The target is a lipoprotein from Algoriphagus.

Target sequence: MNKFCCFLLTSLFALSSCTEAINPDKSDWEEWALTESFCNFCLNPGDVKTYDQTDTTYVYRFKKDSSFVKNIGDYVLSGKFQVEENNDNLFLLLNYDEESVLLSRDNPSNRQLIHTCFSGQEYFSWDSDGRLLGSWGACDGPTLIFEKTSDTQSIFF

Starting binder sequence: NALKDFMDELSGIDDPYARAFLFELRQLVKKWEKNADDPKKQQQIFNEIYSAKASMGDKEMRKIVERLLEILEEQ

The two are predicted to dock like this:
Amino acid sequence: MNKFCCFLLTSLFALSSCTEAINPDKSDWEEWALTESFCNFCLNPGDVKTYDQTDTTYVYRFKKDSSFVKNIGDYVLSGKFQVEENNDNLFLLLNYDEESVLLSRDNPSNRQLIHTCFSGQEYFSWDSDGRLLGSWGACDGPTLIFEKTSDTQSIFF
Amino acid sequence: NALKDFMDELSGIDDPYARAFLFELRQLVKKWEKNADDPKKQQQIFNEIYSAKASMGDKEMRKIVERLLEILEEQ
Repeated sequence: MNKFCCFLLTSLFALSSCTEAINPDKSDWEEWALTESFCNFCLNPGDVKTYDQTDTTYVYRFKKDSSFVKNIGDYVLSGKFQVEENNDNLFLLLNYDEESVLLSRDNPSNRQLIHTCFSGQEYFSWDSDGRLLGSWGACDGPTLIFEKTSDTQSIFF
Repeated sequence: NALKDFMDELSGIDDPYARAFLFELRQLVKKWEKNADDPKKQQQIFNEIYSAKASMGDKEMRKIVERLLEILEEQ
């Protein structure tokens, strides 16, 4: 598949187009963007910050092969995800690859890139409106709320 | 056993803001149980849970973590 797309002799224009063209399962690519944060336990408890529609600076992209990519600011992280059902609730677990964990610990911005109460993984549940809620709000960060921005069929259900 | 009963009790909590965190705790408990024959790994998992307690602002979630740590120590 890469061979057919990458044989385009106009390499300056083909790189980004080639990437999109050689992803035959783009219909299975599910995108979620940060739309809200809620902080009960931060310096300003009870504050809700709403991001304009879809915030492309904090986005997850999930594929049917259980891989994911995370874009946060100028950083790209990746790993594998799992879905687990418990007592009629679905849960999403993100396992970051080693390179991403290292980047989260030591990056030029000195920013936390993996938002969780424990190390190396992120955990989500779906609320009644179908939004993803993270676990970080139970400890020292805001609850981060994500909404689906792709129109593809769900890969989780 | 006390650990299983406690984790089952947590599954009954219906709070959307706590739900993902309680799932995170359950995953750590599963990992702890999976390492029953490796005291160093069990201690590492215990220490991870203990460290999260220190940074928790939510009183109810903190109490849950405190109770879990007591139960794990008794195992």

All structures and binding outcomes here are computed predictions, not measurements.

Trial 1 makes E48D in the binder's helix 3, and interaction with the target is predicted to be favored. E48 lies against target F118 and hydrogen-bonds to target S119, whereas the shorter aspartate only grazes F118. These contacts do not explain the gain. E48D enters the working design.

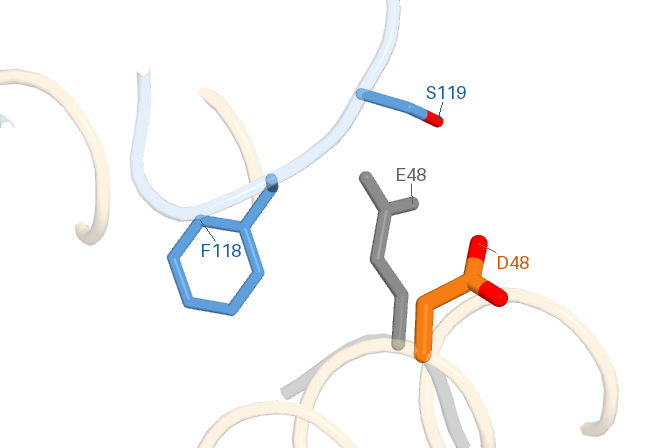
E48D beside target F118 and S119, with the old side chain gray, the new one orange and target residues blue. Throughout, dashed lines are the polar contacts of just the one model drawn; the text goes by what most predictions agree on, which may be fewer bonds.

In trial 2, L25F and Q27Y in helix 2 strongly disfavor predicted binding. L25 rests on target F118, while Q27 hydrogen-bonds to target E84 and touches target Y123. The variant cannot be placed reliably on the target. The added rings may crowd this face, but their effects cannot be separated.

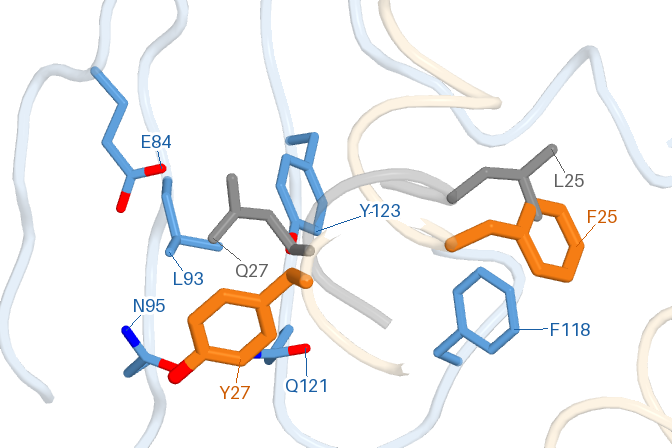
L25F and Q27Y near target E84, F118 and Y123.

With trial 3's E24R and D58S, expected affinity falls sharply. E24, in helix 2, hydrogen-bonds to target T116 and S135 and the backbone of C117 and F118; binder loop residue D58 touches target F41. No dependable complex emerges. Arginine probably cannot replace a carboxylate as a hydrogen-bond acceptor, though D58S may also contribute.

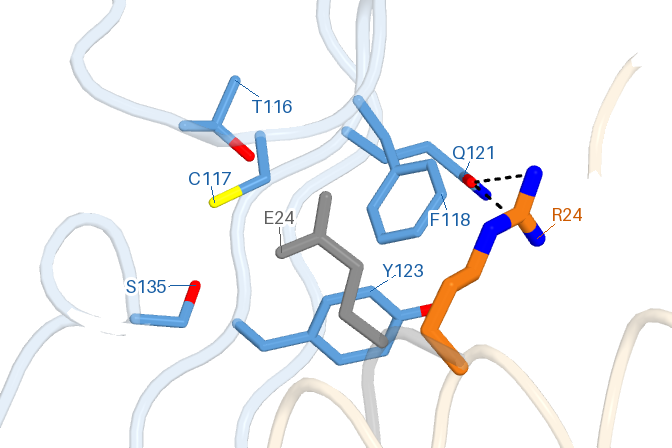
E24R among target T116, C117, F118 and S135.

Trial 4 compares A20I with the working design, and its modelled binding is far worse. A20, in helix 2, sits against target F124, G134 and S135. With isoleucine the binder's placement becomes uncertain, suggesting room for a methyl group but not a branched side chain.

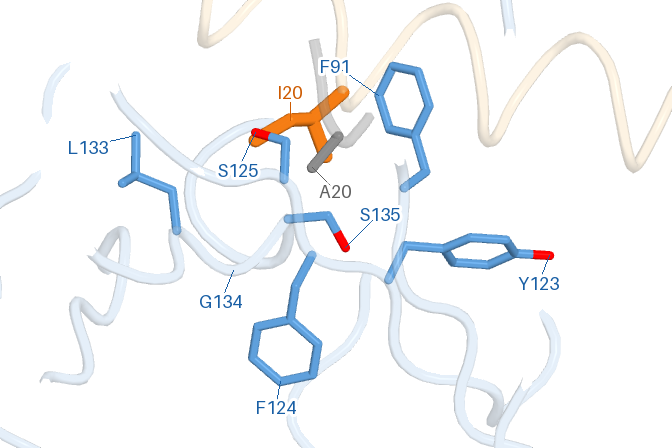
A20I facing target F124, G134 and S135.

Under K31R and S55R, in trial 5, the predicted interaction is favored. K31, in helix 2, has no steady partner, but R31 hydrogen-bonds to target Q121. In helix 3, S55 merely touches target D140; R55 adds a salt bridge and a backbone hydrogen bond with it, contacts target C117 and C139, and bonds to the C117 backbone. Arginine's reach and charge plausibly suit these partners, although neither mutation is tested alone. Both are carried forward.

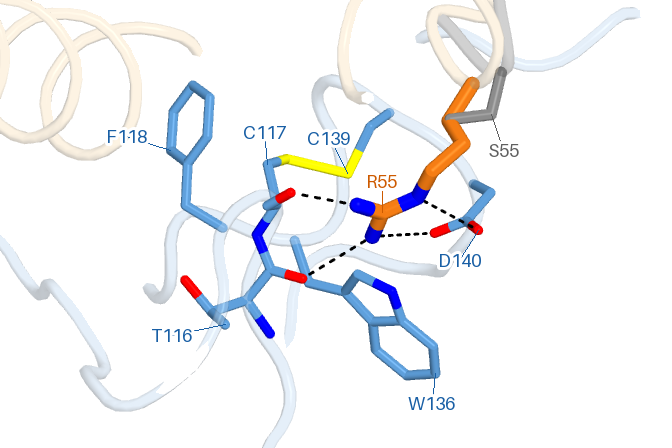
S55R beside target C117, C139 and D140.

In trial 6, K4D and E24M heavily disfavor computed binding. Position 4, in helix 1, has no lasting target contact before or after. M24 still lies against target F118 and Y123 but loses glutamate's hydrogen bonds to T116, S135 and the F118 backbone. Losing that polar network is the likelier cause.

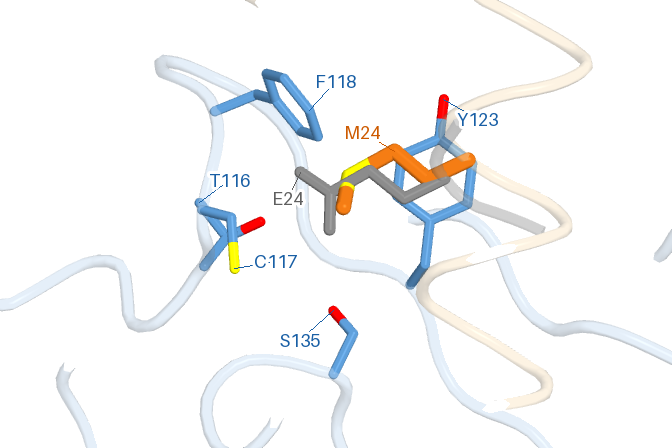
E24M near target T116, F118, Y123 and S135.

When trial 7 combines A20I and Q27H, affinity is expected to drop steeply. I20 gains target Y123, S125 and L133 but leaves F124, and binder R19 loses contact with target S125. H27 touches target L93 and Y123 without glutamine's bond to E84. Given trial 4, isoleucine's bulk could account for the drop by itself.

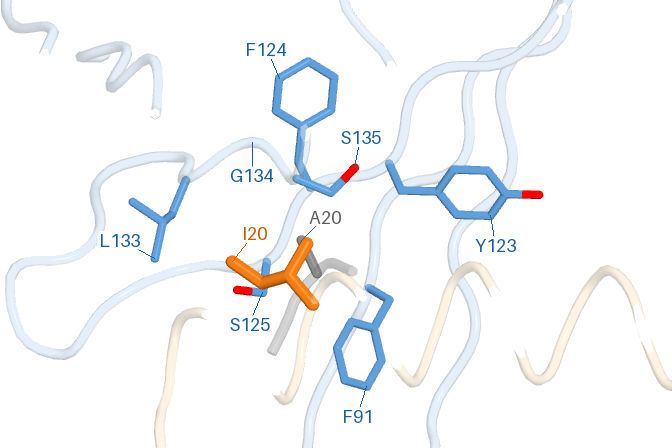
A20I among target Y123, F124, S125 and L133.

Trial 8 sets R19A with A20I against the working design, and predicted binding is much worse. R19, in helix 2, lies along target N89, F91 and S125 and hydrogen-bonds to the W126 backbone. Alanine lacks that reach, but the variant has no trustworthy bound structure, and A20I obscures any separate cost of R19A.

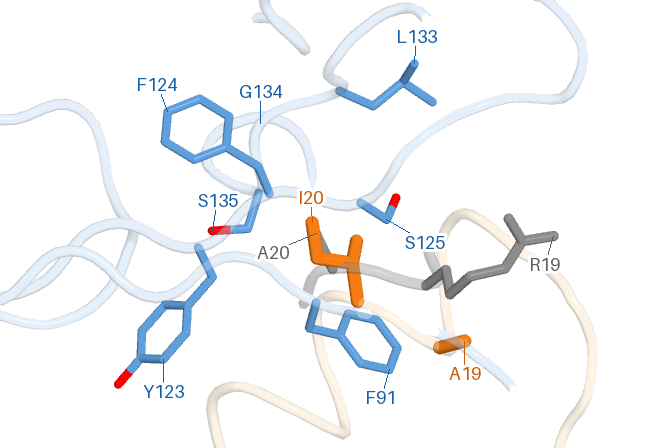
R19A and A20I near target F91, F124 and S125.

Under trial 9's Q27H and G57S, the modelled interaction is favored. With A20 in place, H27 keeps the hydrogen bond to target E84 and fits against E84 and Y123. In the binder's loop, G57 only brushes the target, whereas S57 meets target F41 and hydrogen-bonds to the C139 backbone through both its side chain and its backbone. Binder F23 also gains target L92, and binder M61 gains target A138. Serine may anchor the loop, but the benefit belongs to the pair, and both join the working design.

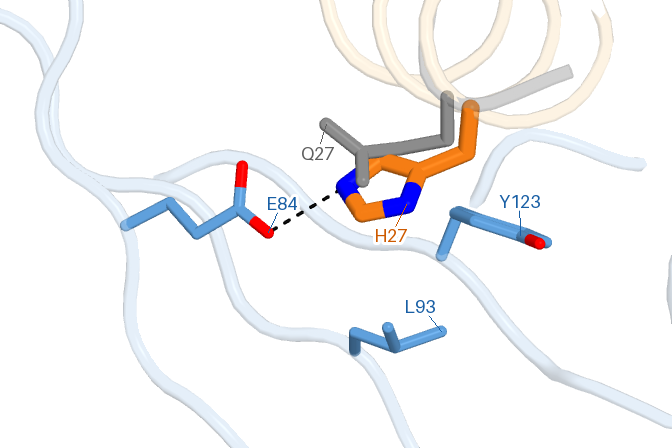
Q27H beside target E84, L93 and Y123.

In trial 10, P16Y and A20L greatly disfavor predicted binding. Binder loop residue P16 only skims target S125, D127 and L133, and the variant finds no convincing position. Leucine probably overfills the space at A20, as isoleucine seems to, while tyrosine's share is unknown.

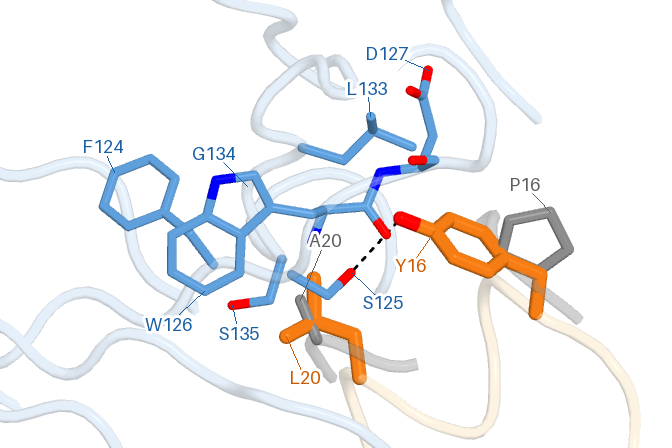
P16Y and A20L near target S125, D127, L133 and G134.

With E24V and M56V, in trial 11, computed affinity decreases sharply. Valine cannot supply E24's side-chain hydrogen bonds, and in the loop it may fall short of target C139, which M56 touches. Both explanations are tentative because the bound arrangement is unresolved.

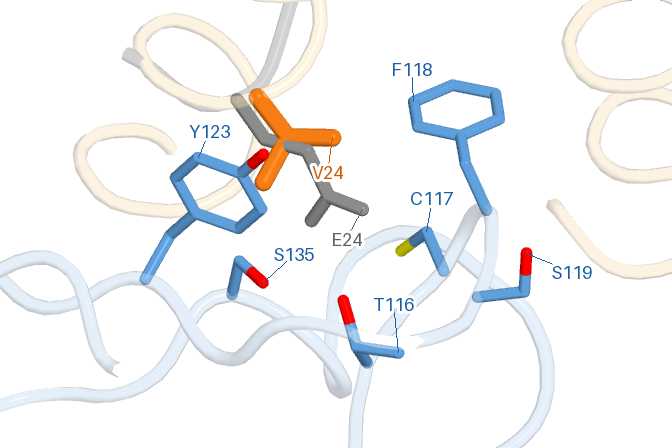
E24V, overlaid on the earlier design's pose, near target T116, F118 and S135.

Trial 12 weighs F21L with F23W, both in helix 2, and modelled binding is far worse. F21 contacts target C117, F118 and A138, while F23 nestles among target E84, F91, L92, L93 and Y123. Leucine may underfill one site and tryptophan overfill the other, though there is no reliable complex to show it.

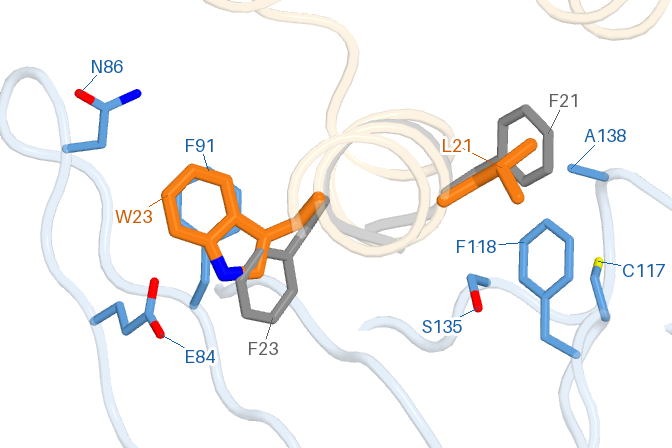
F21L and F23W near target E84, F91, C117 and F118.

Under E24P alone, in trial 13, the predicted interaction is strongly disfavored. No clear binding mode remains. Proline removes the carboxylate that bonds to target T116, S135 and the nearby backbone, and it may also distort helix 2.

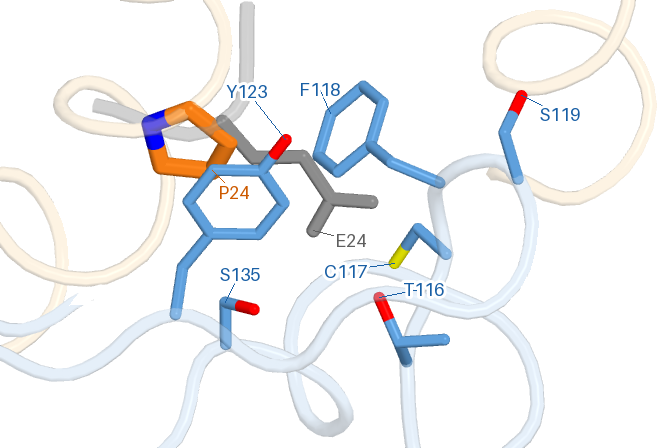
E24P beside target T116, C117, F118 and S135.

In trial 14, S11D and A20L severely disfavor computed binding. S11, in helix 1, makes a backbone hydrogen bond to target N87, while D11 scarcely reaches N86 and N87. L20 adds target F91, Y123 and S125, but binder R19 loses its bond to target W126 and binder F23 loses target L92 and L93. Leucine may wedge its neighbors away, though S11D could share the cost.

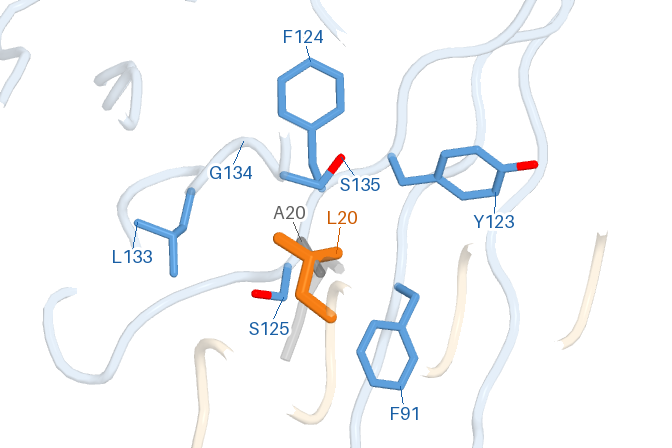
A20L among target F91, Y123, F124 and S125.

When trial 15 makes F21L alone, expected affinity falls steeply. L21 keeps target F118 and A138 but loses C117, and binder E24 loses its bond to the C117 backbone. The phenyl ring appears both to fill this site and to support the adjacent polar network.

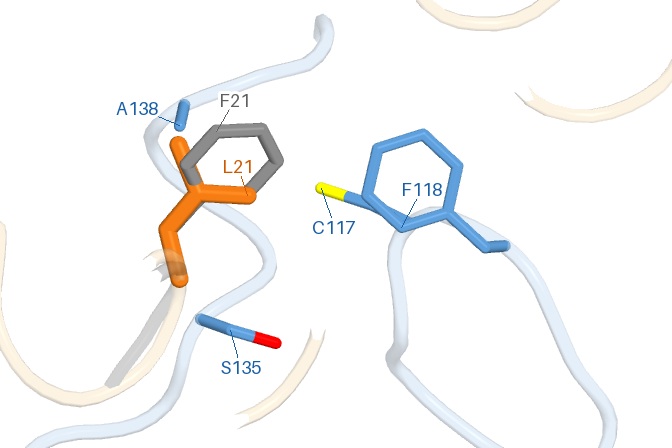
F21L beside target C117, F118 and A138.

Trial 16 tests F23V with L28F, and predicted binding is much worse than the working design's. The variant's position is uncertain. Valine probably covers too little of the hydrophobic patch around target F91 and L93, while a ring replacing L28 in helix 2 may crowd its partner, target F118. Either could be responsible.

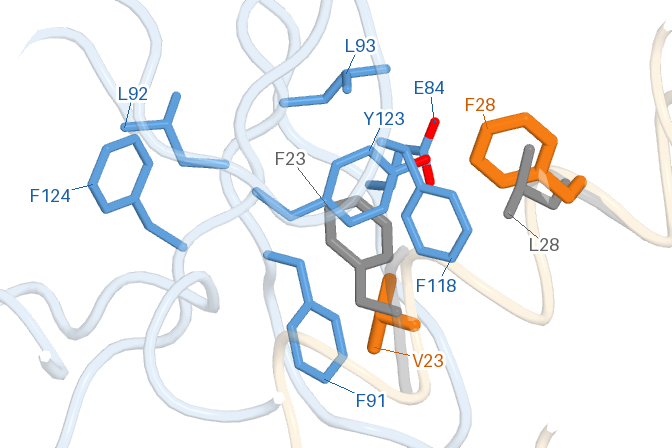
F23V and L28F near target F91, L93, F118 and Y123.

Under I49M and S57N, in trial 17, the modelled interaction is essentially unaffected. Methionine preserves I49's hydrophobic contact from helix 3 to target F118. N57 still touches target F41 but drops the hydrogen bonds to C139, so those may be dispensable, unless methionine compensates. Neither mutation is kept.

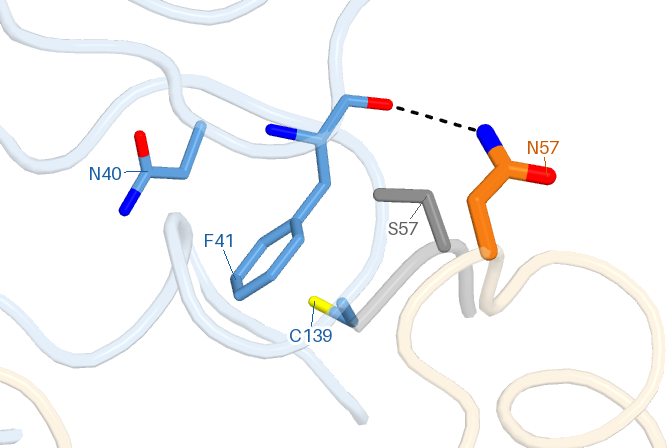
S57N beside target N40, F41 and C139.

In trial 18, I49K strongly disfavors predicted binding. The binder no longer docks convincingly. Isoleucine and methionine both offer target F118 a nonpolar surface, so the likely problem is burying lysine's charge beside that ring.

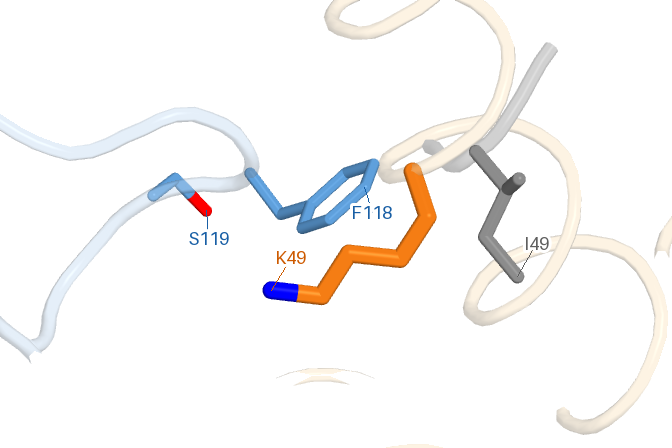
I49K, overlaid on the earlier design's pose, near target F118 and S119.

The best design is the working design from trial 9, carrying Q27H, K31R, E48D, S55R and G57S. Its interface is modelled with confidence, and its predicted binding is far better than the starting binder's.

Final binder sequence: NALKDFMDELSGIDDPYARAFLFELRHLVKRWEKNADDPKKQQQIFNDIYSAKARMSDKEMRKIVERLLEILEEQ

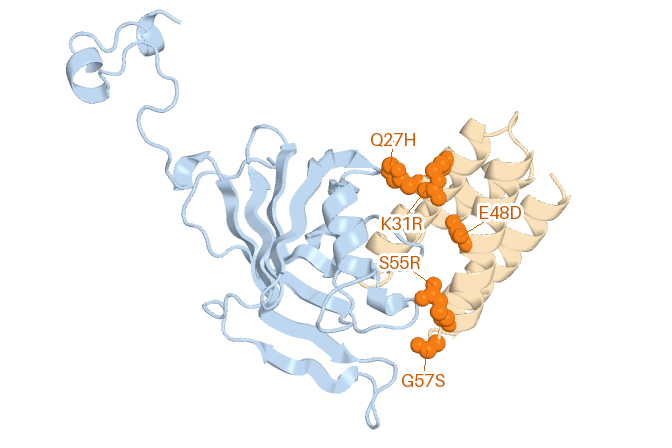
The final complex, with the target pale blue, the binder pale orange and the mutated side chains as orange spheres.

The predictions favor an interface carried by the binder's helix 2. It needs a small A20 against target F124, G134 and S135, and a carboxylate at E24 to bond with target T116, S135 and the C117 and F118 backbone. Phenylalanine suits position 21, beside target C117, and probably position 23, over target F91 and L93, although F23 is only mutated alongside other residues. Nonpolar binder residues L25, L28, I49 and A52 surround target F118.

At the edges, the predictions favor the shorter aspartate at binder position 48, R31 together with an R55 that pairs with target D140, and H27 together with S57, facing target E84 and C139 respectively. They argue against bulk at position 20, even when it adds contacts, and against shrinking F21, removing the E24 carboxylate or putting a positive charge at position 49.